# Design review: a minibinder against a phenylacetic acid degradation protein

Target, a phenylacetic acid degradation protein from Bacillaceae (possibly a single domain): MSIDDLKKQLEQRNSFDRKIGVQINQFEEGNNVLELPVTPYLLNPINTVHGGVYAVLLDTVMGITARTFTDCSLVTVNLNINYLEPTQEGEKMVAKANIIRHGSSLVTAEGEVRDSTGKLLAKATGTFKIMN

Starting minibinder, 85 residues: YPAFSDEEIEELLEIVEEYNPENAELARAILEFIRPAGDPELLAQFAIFLDFAANNDDENFDAVFDIFVDFFLDALERIERRRNQ

This is the structural model for those sequences.
Amino acid sequence: MSIDDLKKQLEQRNSFDRKIGVQINQFEEGNNVLELPVTPYLLNPINTVHGGVYAVLLDTVMGITARTFTDCSLVTVNLNINYLEPTQEGEKMVAKANIIRHGSSLVTAEGEVRDSTGKLLAKATGTFKIMN
Amino acid sequence: YPAFSDEEIEELLEIVEEYNPENAELARAILEFIRPAGDPELLAQFAIFLDFAANNDDENFDAVFDIFVDFFLDALERIERRRNQ
Repeated sequence: MSIDDLKKQLEQRNSFDRKIGVQINQFEEGNNVLELPVTPYLLNPINTVHGGVYAVLLDTVMGITARTFTDCSLVTVNLNINYLEPTQEGEKMVAKANIIRHGSSLVTAEGEVRDSTGKLLAKATGTFKIMN
Repeated sequence: YPAFSDEEIEELLEIVEEYNPENAELARAILEFIRPAGDPELLAQFAIFLDFAANNDDENFDAVFDIFVDFFLDALERIERRRNQ
């Protein structure tokens, strides 16, 4: 496969996460960082980032971080988000997660979204069921 | 960064291929450009992606792969620029 054919096939992928612009910044065992540049597509009618975008970003970063340490599938049981600051076009959102607890059947995680200056935009906790 | 042997990377690709042959074909194509590029950090990041993909044989595999697409596109463009200089 040529590099041009490969790039073309990759460019045609169209999942929801890619469509909204989620990108991996860092992917290490237990230390994953996602980025999301704020484009007009992500804005609500009052020109701030839609609350659902934060939810996708936080669920994804917690999920991939928890999956780094387990061979089992995970299912989101709940996700509780506090939206702390609005975000506008031209900003970049940076998401990180920490695993609070690994149980035999449940994983508890926390996540946060900050802008490029370090300002906290949203904070969340999540519970994931280990499907074994 | 983790040290995955060439054998370990191939084993991971074979696991991914069993569950998602289309994504495995793309991953193999990416590796064919990354490995000769001489970038150990990039290769390590690719191997970590494969380890995650091979251990996640269901639900959001396509979505996880797609998070890395723009990362890999940027890497391929850098590799292409170096060849043309």

The site combined hydrophobic surface with several arginines. The target's N-terminal helix presented I3, L6 and L10 to binder helices 2 and 4. Target R13, S15 and R18 formed a polar stretch that met binder D62, D66 and D70. A target strand carrying I24 and F27, together with a helix carrying I64 and R67, faced binder helices 3 and 4.

All structures and binding effects described here were computed, and none was measured in a laboratory. Each variant was compared with the parent sequence, meaning the best design at that point. Mutations always refer to the binder.

## L26M

According to the prediction, the L26M variant bound the target worse than the parent sequence. In helix 2, L26 had rested against target Q9 and R13. Methionine is also hydrophobic, but longer and more flexible. The variant could not be placed reliably on the target, so its contacts offered no explanation, and leucine stayed.

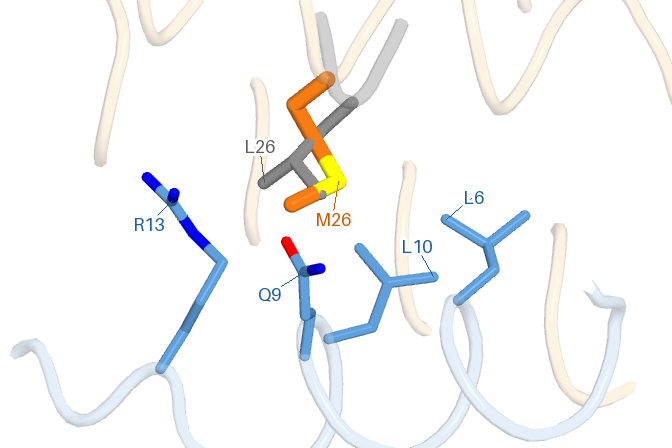
L26M overlaid on the parent's pose, with the old side chain gray, the new one orange, and target L6, Q9, L10 and R13 blue. Here and below, any dashes link polar atoms that lie close in one sampled model; the text counts only contacts that most of the models share.

## F33Y+F68V+V69E

Predicted binding under F33Y+F68V+V69E was impaired, and the set was dropped. Binder F33 had covered target S2, I3 and L6, binder F68 had met target I24 and F27, and binder V69 had touched target L10, R13 and R18. No dependable model of the complex emerged. Shrinking residue 68 or bringing polar groups close to the target's leucines could each have been costly.

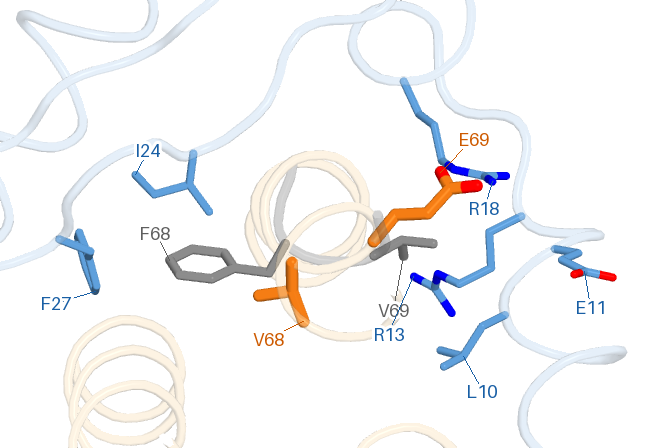
V69E and F68V overlaid on the parent's pose, near target L10, R13, R18, I24 and F27.

## A29L+N56Q+V64W

A29L+N56Q+V64W was expected to weaken binding and was not kept. Binder A29 had sat against target M1 and L6, the binder's loop residue N56 had hydrogen-bonded to target R67, and binder V64 had grazed target I64. Every replacement was larger, which made crowding plausible, but the variant's position was too uncertain to confirm it.

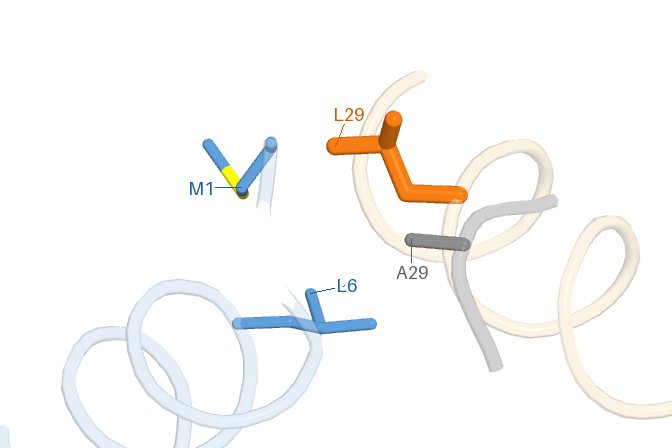
A29L beside target M1 and L6.

## I30K+F49M+D70T

The I30K+F49M+D70T variant was predicted to bind worse than the parent sequence, which remained in place. Binder I30 had nestled against target L6 and L10, binder F49 had brushed target F27, and binder D70 had formed a salt bridge with target R18. The new contacts were unresolved. Possible costs included putting a lysine among leucines and removing the acid at 70.

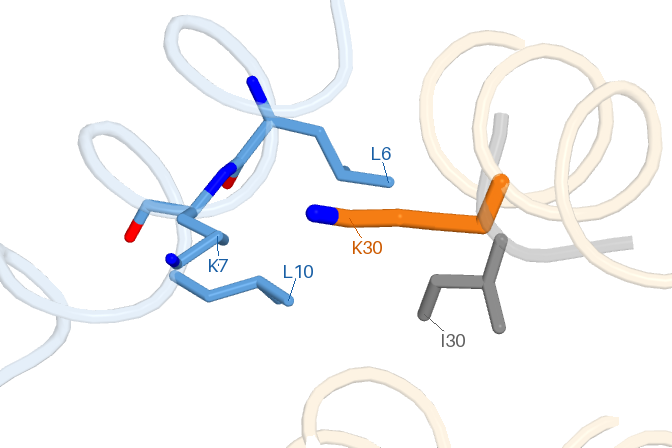
I30K overlaid on the parent's pose, near target L6, K7 and L10.

## F52E+D66W+F68V

Modelled binding under F52E+D66W+F68V was impaired, and these mutations were set aside. Binder F52 had contacted target F27, I64 and R67, while binder D66 had paired with target R13 and hydrogen-bonded to target S15. Tryptophan could not reproduce that salt bridge, glutamate brought charge to a largely hydrophobic spot, and valine offered less surface to target I24 and F27. Without a trustworthy pose, these explanations remained inferences.

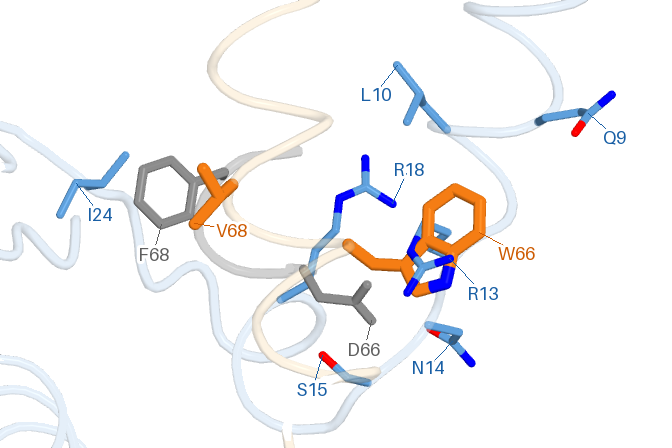
D66W and F68V overlaid on the parent's pose, near target L10, R13, S15, R18 and I24.

## I48M

I48M was expected to leave binding about as it was. In helix 3, isoleucine had touched target F27, and the longer methionine reached target E28 as well. The extra reach brought no evident benefit, so the parent sequence was unchanged.

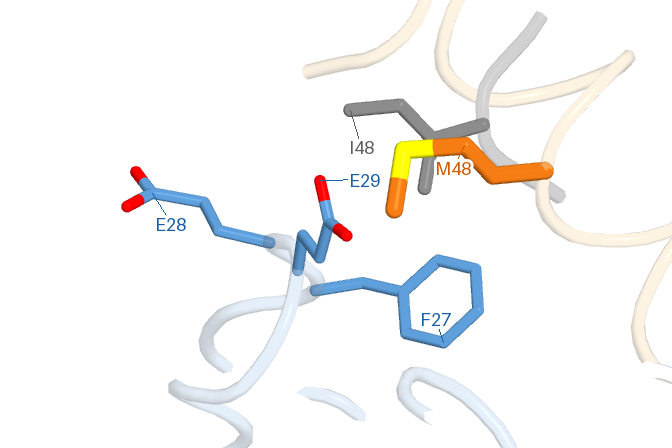
I48M beside target F27, E28 and E29.

## Q45K+D51R+F52M

According to the prediction, the Q45K+D51R+F52M variant bound far better, and it became the parent sequence. Neither Q45 nor D51 in helix 3 had engaged the target consistently. Binder K45 now lay against target F27, and binder R51 formed a salt bridge with target E29 and a hydrogen bond to the backbone of target T68.

Binder M52 only skimmed the surface that phenylalanine had occupied, and binder N56 lost its hydrogen bond to target R67. Replacing an acid with a long cation near target E29 may have outweighed those losses, although none of the mutations was tested alone.

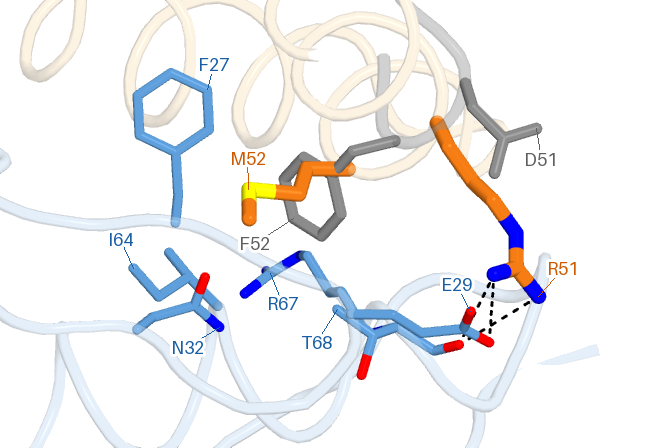
F52M and D51R among target F27, E29, I64, R67 and T68.

## N23R+I67D+D70N

Computed binding under N23R+I67D+D70N was severely impaired, and the variant was discarded. Binder N23 had hydrogen-bonded to target R13, where arginine now set one positive charge near another. Binder D67 kept isoleucine's contact with target I64 but approached the acidic target D17. Binder N70 traded the salt bridge with target R18 for hydrogen bonds to the backbone of target R18 and V22.

Binder D66 and V69 also lost packing against target R13. Charge repulsion and the missing ion pair probably unsettled this polar stretch.

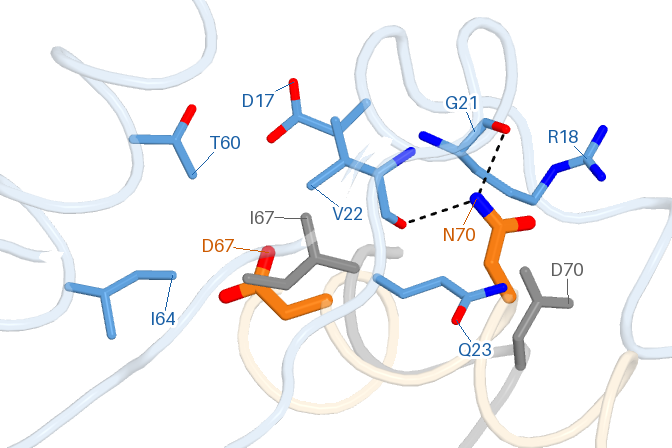
I67D and D70N near target D17, R18, V22 and I64.

## F71W

F71W was expected to improve binding and was carried forward. Both aromatic side chains met target F27 from helix 4, so the larger indole may simply have covered it more fully. Elsewhere, binder M52 gained contact with target T68, and binder D66 with target R18, suggesting a closer overall fit.

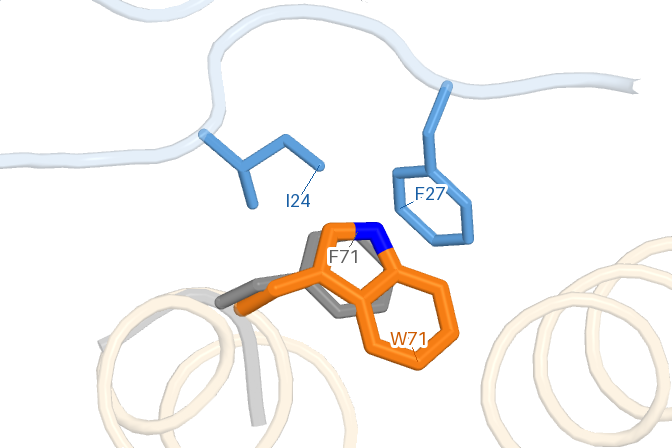
F71W beside target I24 and F27.

## K45Y

The K45Y variant was predicted to bind far worse than the parent sequence, so lysine stayed. In this parent, binder K45 both leaned on target F27 and hydrogen-bonded to its backbone. Tyrosine retained only the packing. Binder M52, D66 and W71 also lost their contacts with target T68, R18 and F27, respectively. This single mutation suggested that lysine's flexible chain and terminal donor helped seat the binder in a way the rigid ring could not.

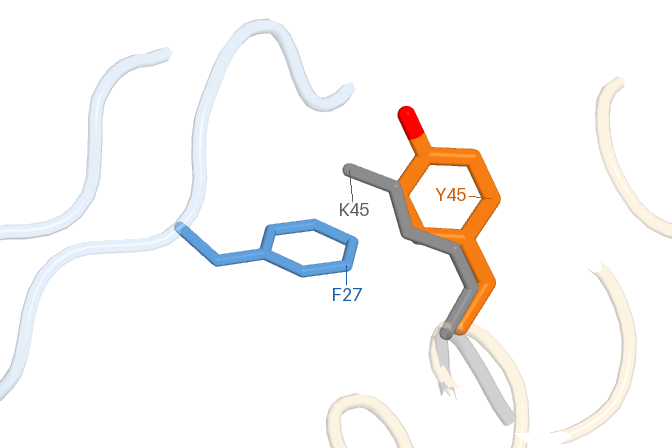
K45Y at target F27, with the parent binder overlaid on the variant's pose.

## D57E+D62R+D66E

Predicted binding under D57E+D62R+D66E was impaired, and the parent sequence was retained. The binder's loop residue 57 lost a marginal contact with target S73, and D62R removed a salt bridge to target R13. Binder E66 preserved aspartate's bonds to target R13 and S15, while its packing shifted from target R18 to L10. The charge reversal at 62 seemed the likeliest cost, though it was not isolated.

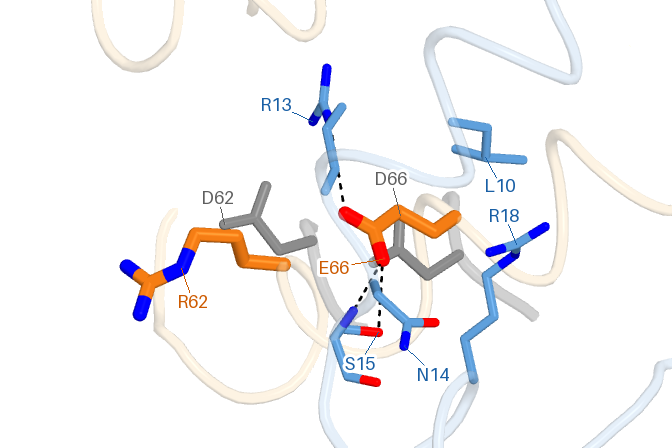
D66E and D62R near target L10, R13, S15 and R18.

## D62V+F65R+E77K

D62V+F65R+E77K was expected to weaken binding greatly and was not adopted. Binder residue 62 again lost its salt bridge to target R13. Binder F65 had lain against target L10 and R13, whereas its replacement put positive charge beside that arginine. Binder K77 went from glutamate's faint contact with target K7 to touching target I3 and pairing with target D4. That gain apparently could not offset the less favorable charges around target R13.

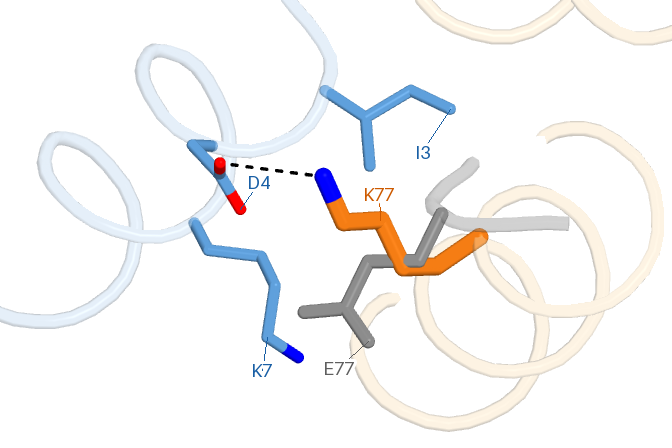
E77K beside target I3, D4 and K7.

## I67A+V69F+L76N

According to the prediction, the I67A+V69F+L76N variant bound far worse than the parent sequence, and it was dropped. Along binder helix 4, I67 had met target V22 and I64, V69 had met target L10, R13 and R18, and L76 had met target I3, L6 and K7. The variant had no well-defined placement. Making these side chains respectively smaller, bulkier and polar may have spoiled the helix's hydrophobic fit.

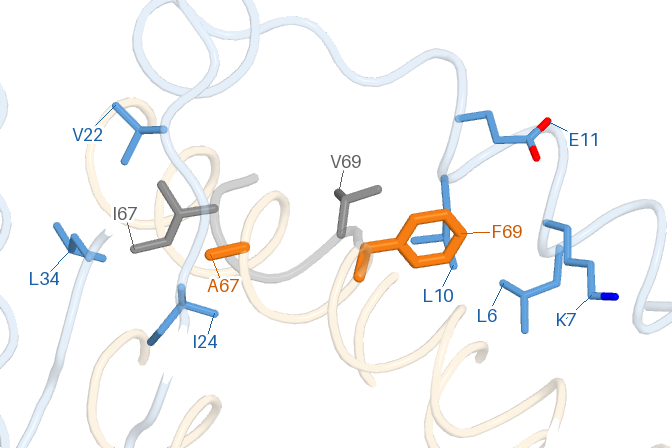
I67A and V69F overlaid on the parent's pose, near target L6, K7, L10, V22 and I24.

## I48M+A63N+F68L

Modelled binding under I48M+A63N+F68L was improved, and all three mutations entered the parent sequence. Binder M48 extended isoleucine's contacts with target F27 and E28 to E29 and T68. Binder A63 had scarcely reached target S15, whereas N63 hydrogen-bonded to it through the binder's backbone. Binder L68 preserved phenylalanine's contacts with target I24 and F27.

Binder F49 and V64 also settled against target F27 and I64, respectively. Because I48M alone had been neutral, the gain presumably depended on its companions or on the mutations adopted since.

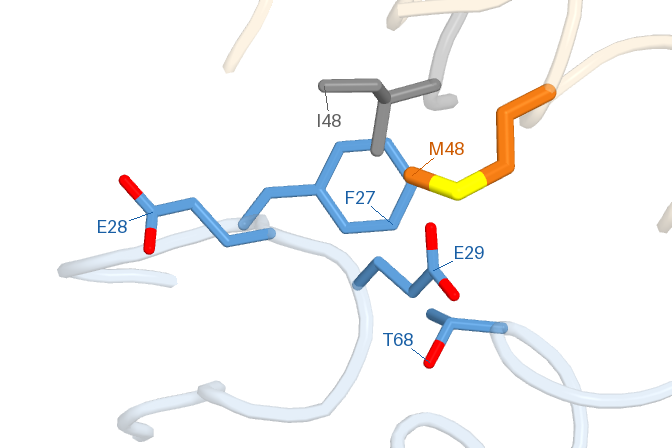
I48M among target F27, E28, E29 and T68.

## E25S+L26M+V64E

E25S+L26M+V64E was expected to weaken binding and was rejected. Binder residue 25 made no lasting contact in either form. Binder M26 added target Q9 and L10 to leucine's contact with R13, and binder E64 stayed against target I64 while pairing with target R67.

Despite these and other gains, the bond from binder N63 to target S15 disappeared, as did a salt bridge from binder D74 to target K7. The contacts did not clearly explain the result, although L26M had also been unfavorable alone.

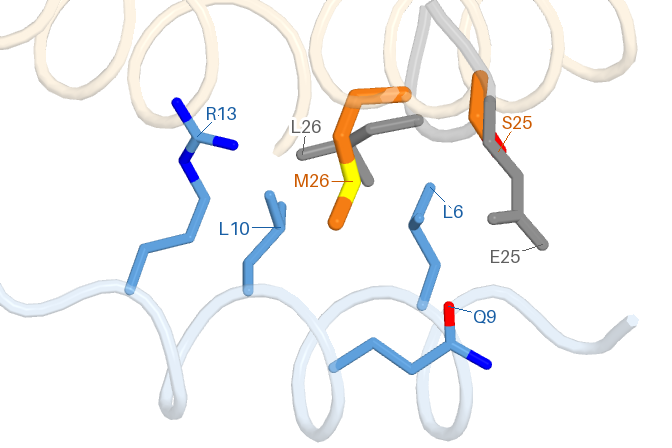
L26M and E25S with target L6, Q9, L10 and R13.

## F33L+V64E+I67L

The F33L+V64E+I67L variant was predicted to bind far worse than the parent sequence and was not kept. Binder L33 held target I3 but lost phenylalanine's contacts with S2 and L6, and binder L67 no longer reached target R18. Binder E64 again paired with target R67, and binder N63 again lost its bond to target S15. Binder K45 also let go of target F27 entirely. Reduced packing and the loss of that anchor plausibly outweighed the new salt bridge.

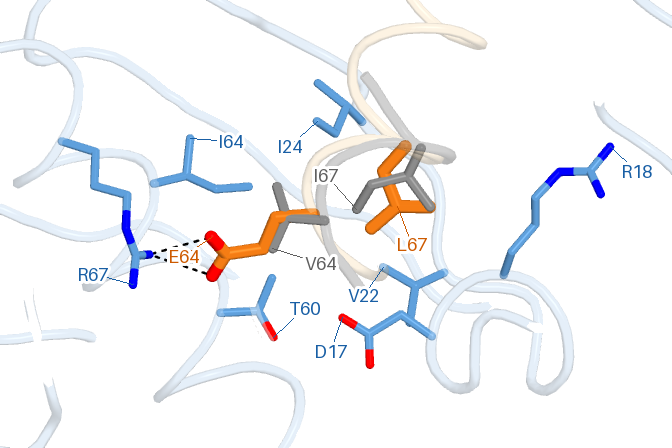
I67L and V64E near target D17, R18, V22, I24, I64 and R67.

## Q45K+I48M+D51R+F52M+A63N+F68L+F71W

The best design carried these seven mutations and was predicted to bind far better than the starting minibinder, with a confidently modelled interface.

Final sequence: YPAFSDEEIEELLEIVEEYNPENAELARAILEFIRPAGDPELLAKFAMFLRMAANNDDENFDNVFDILVDWFLDALERIERRRNQ

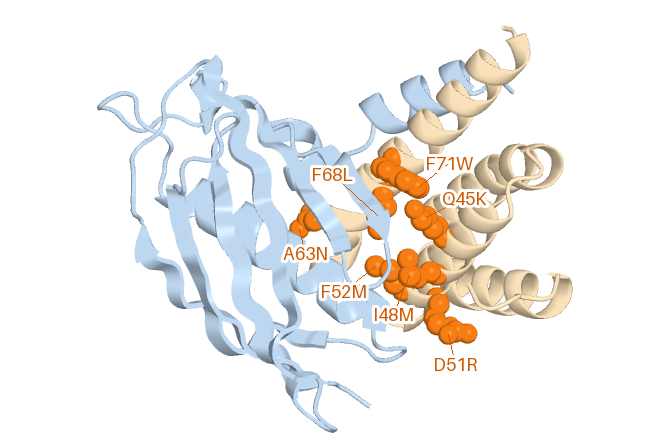
The whole final complex, with the target pale blue, the binder pale orange, and side chains that differ from the start shown as orange spheres.

## What the predictions favored

Around target F27, the predictions favored lysine at binder position 45 over tyrosine, and tryptophan at 71 over phenylalanine, each established by a single mutation. Binder M48, R51, M52, N63 and L68 were supported only in combinations. They suggested flexible hydrophobic side chains near target F27 and T68, with a long cation at 51. That arginine paired first with target E29 and, in the final model, with target D71.

Opposite target R13 and R18, the favored designs kept acids at binder positions 62, 66 and 70 and a neutral hydrogen-bonding residue at 23. They covered the target's N-terminal helix with binder A29, F33, V69 and L73, and retained binder L26, V64 and I67.

The predictions argued against methionine at binder position 26 and, less directly because the mutations came in groups, against positive charge near target R13, an acid near target D17, and polar replacements on the binder's hydrophobic face. A new salt bridge was no guarantee of better predicted binding: the variants that gained one at binder position 64 or 77 lost established contacts and fared worse.